# Mutating a minibinder against a Bacillus DUF148 protein

## The starting design

The target was a DUF148 domain-containing protein from an unclassified Bacillus, possibly just one domain of it.

Target sequence: MRLAAGTIALMLLLPAAAAANTMIQSPPQEQGTEAHEGKMESQGKHRMPFEVKEVELQSWAEKYTPEKAEEWKTVLAERKQLHDKWMSPEMAPKREAFEKERQAKIEEIKALRQQFEEGKLTREEFLKRAHEKMQPNGATTMKGHAVYPRLHAAVEKGDTKEAGLLLNKLLAFYKSHNERLADRMK

Starting binder: MVAYLNREFNESLDRPSWDGYMELKMETSSYLSRAMAAGTITDEEIADLRAILEVLDLLISDAEDEFFSQ

A model of the two together, with the target as the first chain:
């Protein structure tokens, strides 16, 4: 399961996310319509991975961190507004520049990896240079991507305390992400 | 298995995506954990897989802005 839509469940390619196993069980993307249903289509609304993720996150926030449920609604609503603006035609030049820069970084990593495999760089040199190329996010704590798999595992185990802690970390990540996205559009 | 994961890492750079990086990270982490527990992996192989995981984290972080912006 390679769904980046990214609920932790969607990330899980595993049976604990067993759903993935039935061809697409959890999955499940193709049927990414798994479970949460696109109930908004009647208003011309499009079904998007973020909507699926938002519903799941809101449900988990209400269950595991109910004292933060309204804050989650506010943060996710802000994220949707920022995302809609970022995808607007007026941002197309900035989106193109952003993607071009990202592609250039990946090409540099490919070149470093090739040099490492050819014996021209040691593992330590390869890692050091890879970190330098990706510098904009080099000073990172646990990022949202590291939280998603752990959150899904905690939810599946019924570990309420762990799920709540991970949701709080994720909320902080979304707030920081909203700030960065807003800055990028300036 | 180590050779396979190294090959999958190289292919992930040709097809960049948050989903692909995360899937490979989970697969690599799972194998590394099992192989270390079973004692069937050498220190050099451990270092190779940890390097892959470290770079995957960088790639995932870089792709997260795209993912969460879309």
């Amino acid at each position: 399961m390679r769904l980046a839509a990214g609920t932790i469940a969607l990330m899980l390619l595993l049976p604990a996310a067993a759903a993935a196993n039935t061809m697409i069980q959890s999955p499940p993307q193709e049927q990414g319509t798994e479970a949460h249903e696109g109930k908004m289509e009647s208003q011309g609304k499009h079904r998007m991975p973020f909507e699926v993720k938002e519903v799941e996150l809101q449900s988990w926030a209400e269950k595991y961190t109910p004292e933060k449920a309204e804050e989650w609604k506010t943060v996710l609503a802000e994220r949707k507004q920022l995302h809609d603006k970022w995808m607007s035609p007026e941002m197309a030049p900035k989106r193109e520049a952003f993607e071009k820069e990202r592609q250039a970084k990946i090409e540099e990593i490919k070149a470093l990896r090739q040099q490492f495999e050819e014996g021209k760089l040691t593992r330590e040199e390869f890692l050091k240079r890879a970190h330098e190329k990706m510098q904009p996010n080099g000073a990172t704590t646990m990022k949202g991507h590291a939280v998603y798999p752990r959150l899904h595992a905690a939810v599946e185990k019924g570990d309420t305390k762990e799920a709540g802690l991970l949701l709080n970390k994720l909320l902080a990540f979304y707030k920081s992400h909203n700030e960065r996205l807003a800055d990028r559009m300036k | 298995m180590v050779a396979y994961l190294n090959r999958e890492f190289n292919e992930s750079l040709d097809r960049p995506s948050w989903d692909g990086y995360m899937e490979l990270k989970m697969e690599t982490s799972s194998y590394l954990s099992r192989a270390m527990a079973a004692g069937t992996i050498t220190d050099e192989e451990i270092a190779d897989l940890r390097a892959i995981l470290e770079v995957l984290d960088l790639l995932i972080s870089d792709a997260e802005d795209e993912f969460f912006s879309q």

All structures and binding effects here were predicted, not measured, and could be mistaken.

The 70-residue binder had three helices. Helix 1 lay against target I109, K110, R113 and E117, while helix 2 touched target H145. Helix 3 ran from target R123 past L127, H131 and M134, its acidic residues pairing with arginines and lysine along the way. Near its end, binder F68 sat among target Y148, F173, Y174 and H177.

## D to F at position 14, E to R at position 54

Together, these mutations appeared to strongly disfavor predicted binding. Binder D14 had formed a salt bridge with target K110, and binder E54 had hydrogen-bonded to target H131. Losing either acid could have mattered, but the mutant had no reliable placement from which to judge.

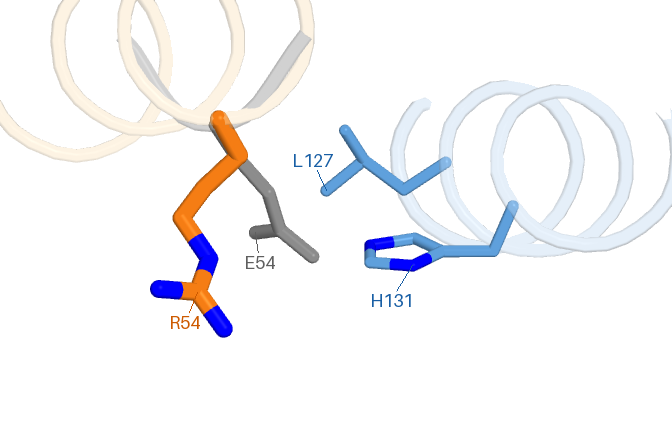
E to R at position 54, overlaid on the earlier pose near target L127 and H131, with the old side chain gray, the new one orange and target residues blue. Here and below, any dashes link polar atoms that lie close in one sampled model; the description keeps to bonds found in a majority of the models.

## D to E at position 14, A to R at position 47

This mutant was predicted to bind about as well as the starting design, which remained the current lead. Binder E14 preserved the salt bridge to target K110. Binder R47, in helix 3, touched target R123 as alanine had, though it brought like charges close together.

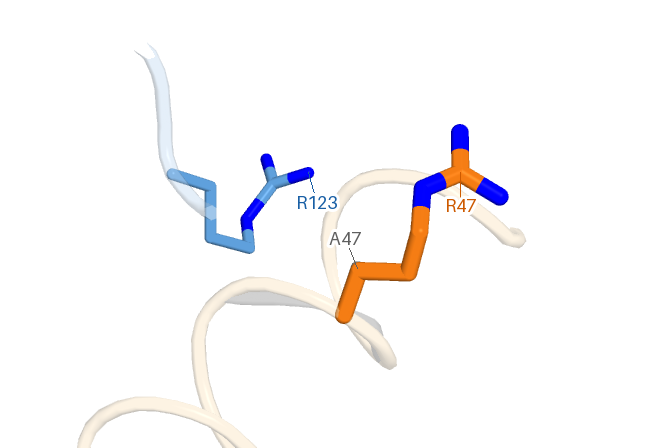
A to R at position 47 beside target R123, with the old binder overlaid on the new pose.

## K to L at position 25, D to W at position 48

The modelled hold on the target became much looser. Binder position 25 only grazed the target with either side chain. Binder W48 contacted target R113, F116, R123 and F126, but gave up the aspartate's salt bridge to R123. The binder shifted and lost distant bridges to target R102 and R180, suggesting that the bulky ring displaced helix 3.

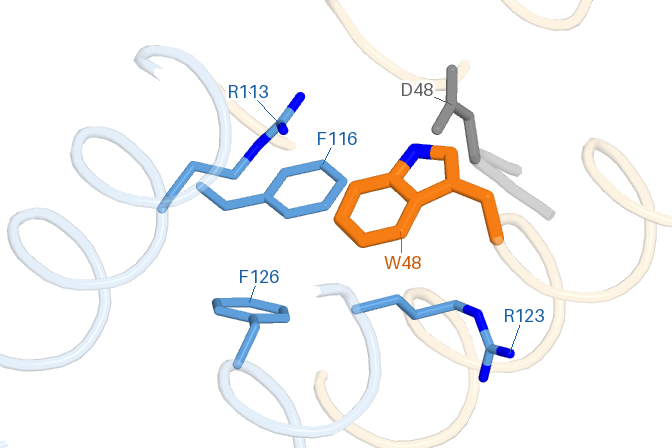
D to W at position 48, with target R113, F116, R123 and F126.

## D to R at position 19

The outcome was a predicted gain in binding, and this mutant became the current lead. Binder D19, in helix 2, had made no lasting contact. Arginine reached a target loop, lying against F50 and forming a salt bridge with E51. Its length and positive charge probably both helped, outweighing the lost bridge from binder D65 to target R180.

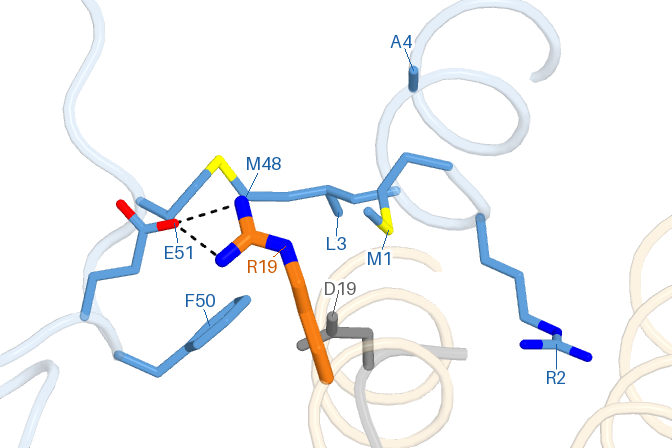
D to R at position 19, near target M48, F50 and E51.

## A to S at position 51, S to D at position 61

This pair of helix 3 mutations appeared to favor predicted binding and was carried forward. Binder S51 kept alanine's contacts with target R123 and L127. Where serine had only brushed the target, binder D61 hydrogen-bonded to target T141 and formed a salt bridge with K143. That made D61 the likelier contributor, although it was not tested alone.

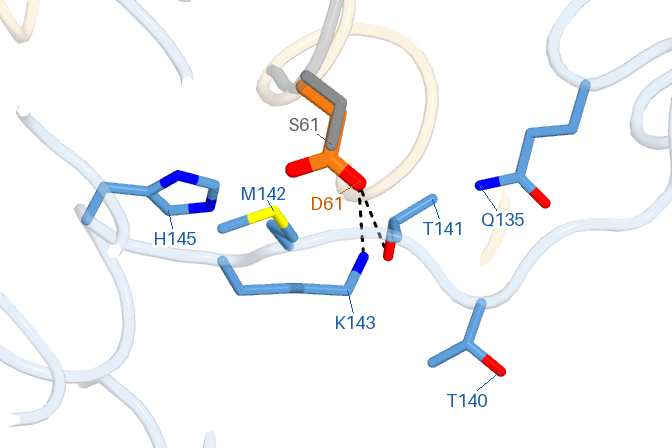
S to D at position 61, near target T141, K143 and H145.

## E to M at position 23, R to K at position 34, F to E at position 67

This mutant was predicted to bind less well than the current lead. Binder E23 had rested on target F50, and binder F67 on target V52, G144 and H145. Neither replacement kept a stable contact, and position 34 had none before or after. Trading a well-packed ring for a charge was a plausible cause.

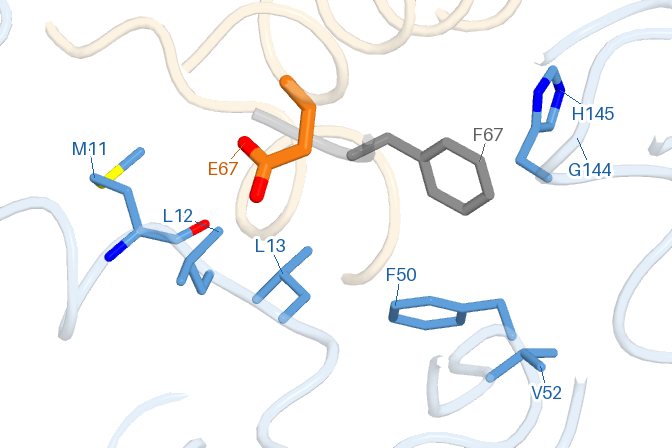
F to E at position 67, near target V52, G144 and H145.

## F to E at position 9, M to T at position 22, E to M at position 54

The computed hold was far looser, and no dependable complex emerged. In the current lead, binder F9 lay on target R113, binder M22 on target F50, and binder E54 hydrogen-bonded to target H131. With all three altered, the blame could not be assigned.

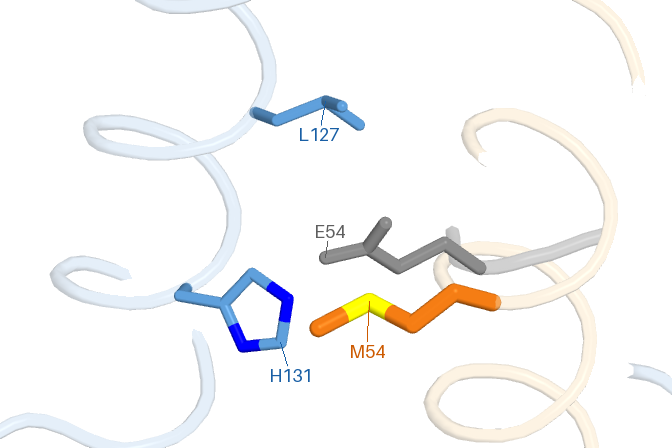
E to M at position 54, overlaid on the earlier pose near target L127 and H131.

## M to W at position 22

The result was a predicted loss of binding. Tryptophan touched target F50 as methionine had, but the binder moved. Binder R19 lost its bridge to target E51, and binder M26 left target M48 and P49. The larger, stiffer side chain probably unsettled helix 2 against this loop.

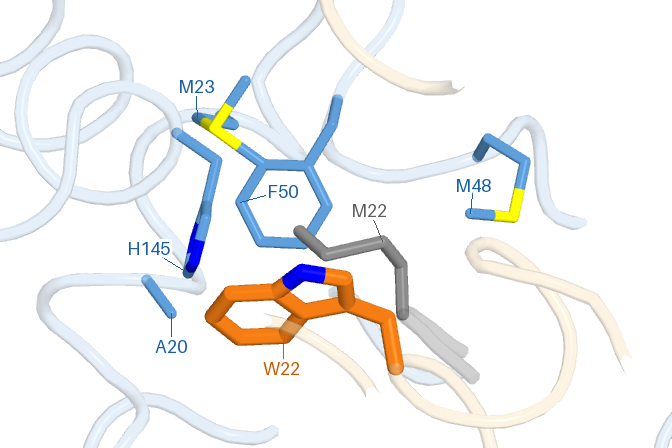
M to W at position 22, near target M48, F50 and H145.

## E to Q at position 8

Taken on its own, this mutation appeared neutral for predicted binding and was not kept. Neither side chain at this helix 1 position engaged the target consistently, so the charge seemed dispensable.

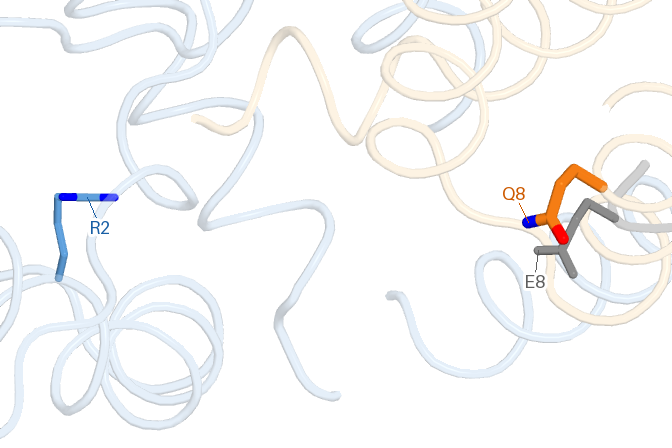
E to Q at position 8, with target R2.

## I to Q at position 52, D to M at position 61, E to L at position 64

This mutant was expected to be much less able to bind. Binder Q52 gained a hydrogen bond to target R113, which isoleucine had only grazed, while binder N6 lost its own. Binder M61 and L64 still touched the target but gave up the acids' salt bridges to target K143 and R180. Nonpolar side chains seemed poor substitutes beside these basic residues, even though binder D65 picked up R180.

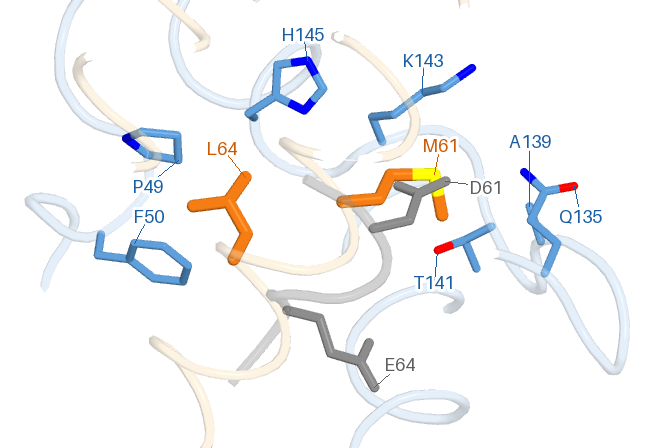
D to M at position 61 and E to L at position 64, near target F50, K143 and H145.

## E to D at position 54, I to L at position 60, S to K at position 69

The modelled hold tightened, and this mutant became the current lead. Binder D54 kept the hydrogen bond to target H131, and binder L60 stayed on target H145. Binder K69 lost serine's hydrogen bond to target H83. Those contacts did not explain the gain. A shift in pose may have contributed, bringing binder D57 onto target H145 and letting binder E64 touch target F173 and hydrogen-bond to H177.

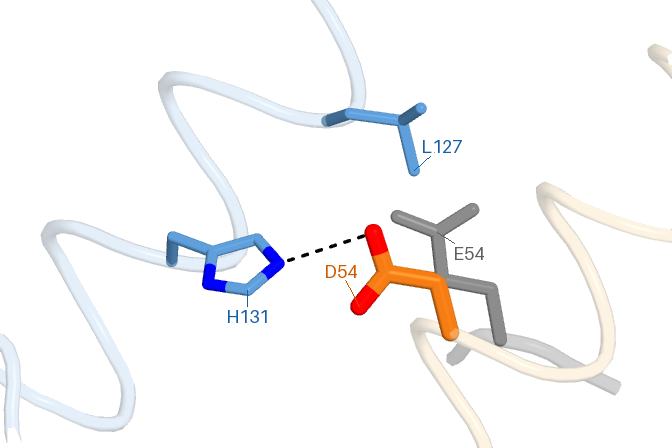
E to D at position 54, with target L127 and H131.

## N to Y at position 10, S to M at position 30

The outcome was a large predicted loss of binding. Binder N10 had hydrogen-bonded to target R113 and E117, whereas tyrosine merely leaned on R113. Binder M30 found new contacts with target L14 and T22, but binder R19 and E23 came off target F50. The small amide probably suited its charged neighbors better than a ring, though either mutation could have moved the binder.

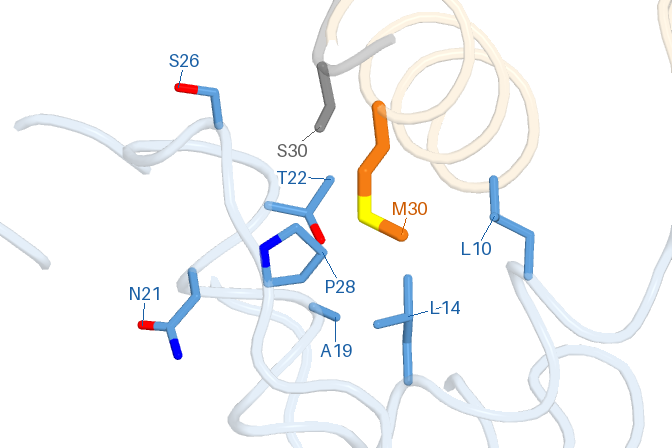
S to M at position 30, near target L14 and T22.

## S to I at position 33, R to M at position 34, L to F at position 58

Together, these mutations appeared to disfavor predicted binding. In helix 2, binder I33 gained a contact with target M11, and binder M34 lost a glancing one with target P27. Binder L58 had nestled among target A130, H131, M134 and Q135. Phenylalanine kept only H131 and M134, hinting that a flat ring fitted less well.

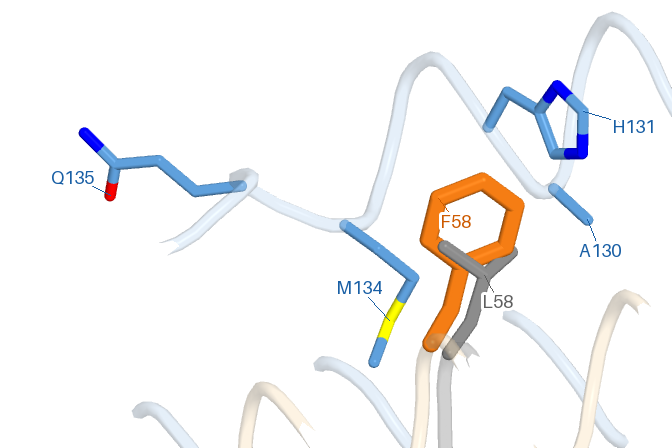
L to F at position 58, with target A130, H131, M134 and Q135.

## F to N at position 9, L to M at position 60, D to E at position 61

This mutant was predicted to be far less able to bind and could not be placed with confidence. Binder L60 had rested on target H145, and binder D61 now hydrogen-bonded to target Q135 and H145 in the current lead. Their replacements were conservative, so suspicion fell on removing binder F9 from target R113, as in an earlier unplaceable mutant. Neither case isolated that change.

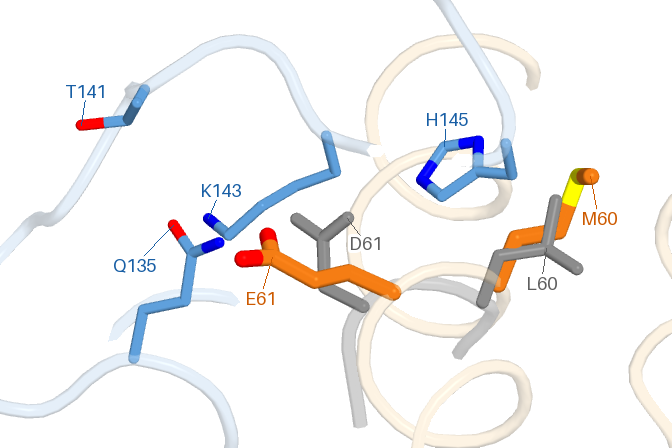
D to E at position 61 and L to M at position 60, overlaid on the earlier pose near target Q135, K143 and H145.

## Y to L at position 4, M to T at position 26, F to I at position 68

The predicted hold loosened. Binder position 4 stayed off the interface, and binder I68 retained phenylalanine's partners, target R79, F173, Y174 and H177. Binder M26 had covered target L13 and F50, but threonine scarcely reached F50, which binder R19 and E23 also left. Thinner packing at either 26 or 68 could have been responsible.

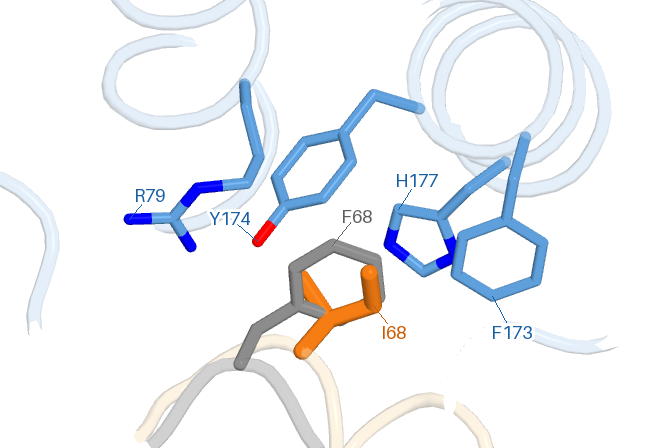
F to I at position 68, with target R79, F173, Y174 and H177.

## S to D at position 29, L to Y at position 58, L to T at position 60

The result was a steep predicted loss of binding. Binder position 29 made no lasting contact either way. Binder Y58, like phenylalanine before it, lost target A130. Binder T60 still touched target H145, but binder D57 no longer did. A ring at 58 may have fitted poorly, and threonine's low helix propensity may have added to the cost.

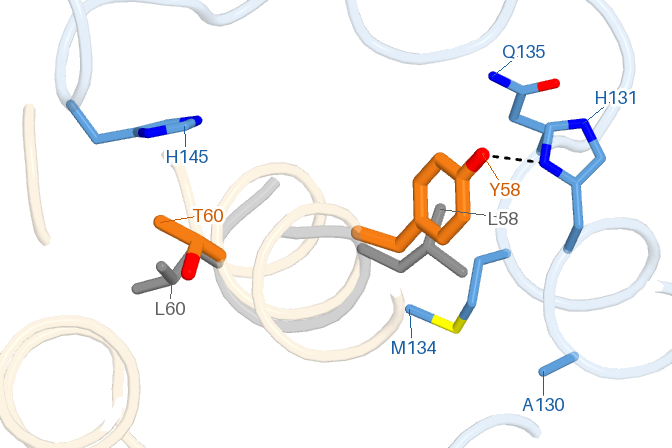
L to Y at position 58 and L to T at position 60, near target A130, H131, M134 and H145.

## The final design

The best design carried D to R at position 19, A to S at 51, E to D at 54, I to L at 60, S to D at 61 and S to K at 69. It was predicted to bind far better than the start, with a confidently modelled interface.

Final binder: MVAYLNREFNESLDRPSWRGYMELKMETSSYLSRAMAAGTITDEEIADLRSILDVLDLLLDDAEDEFFKQ

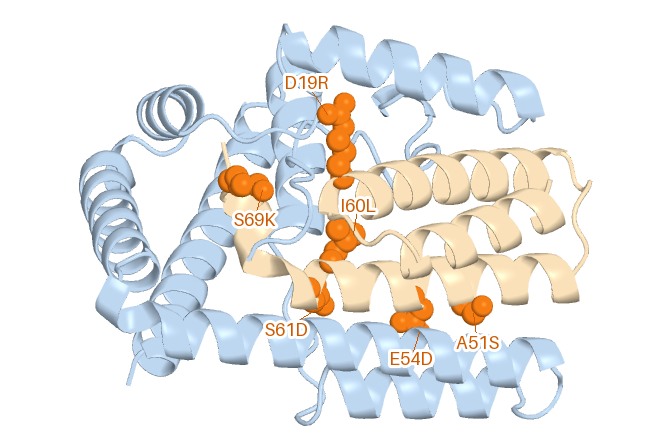
The final complex, with the target pale blue, the binder pale orange and side chains that differ from the start as orange spheres.

## What this target wants from a binder

The predictions favored an acidic helix 3, with binder E44 and D48 at target R123, D62 at K105, E64 at R180 and D65 at R184. Aspartates at binder positions 54 and 61 suited hydrogen bonding to target H131, Q135 and H145. Packing came from binder L58 near target A130 and M134, L60 on H145, and F67 and F68 around F173 and Y174.

In helix 1, the models favored keeping binder F9 and N10 at target R113, and an acid at position 14 for target K110. In helix 2, they favored long, flexible side chains, R19, M22 and M26, around target F50 and H145. Binder R19 ended up packing on target M48 and F50, without its earlier salt bridge.

The predictions argued against tryptophan at position 22 and, less directly, against rings at 10, 48 and 58, nonpolar replacements for the interface acids, and loss of the ring at 9 or 67. Only positions 8, 19 and 22 were mutated alone, so the other preferences remained inferences.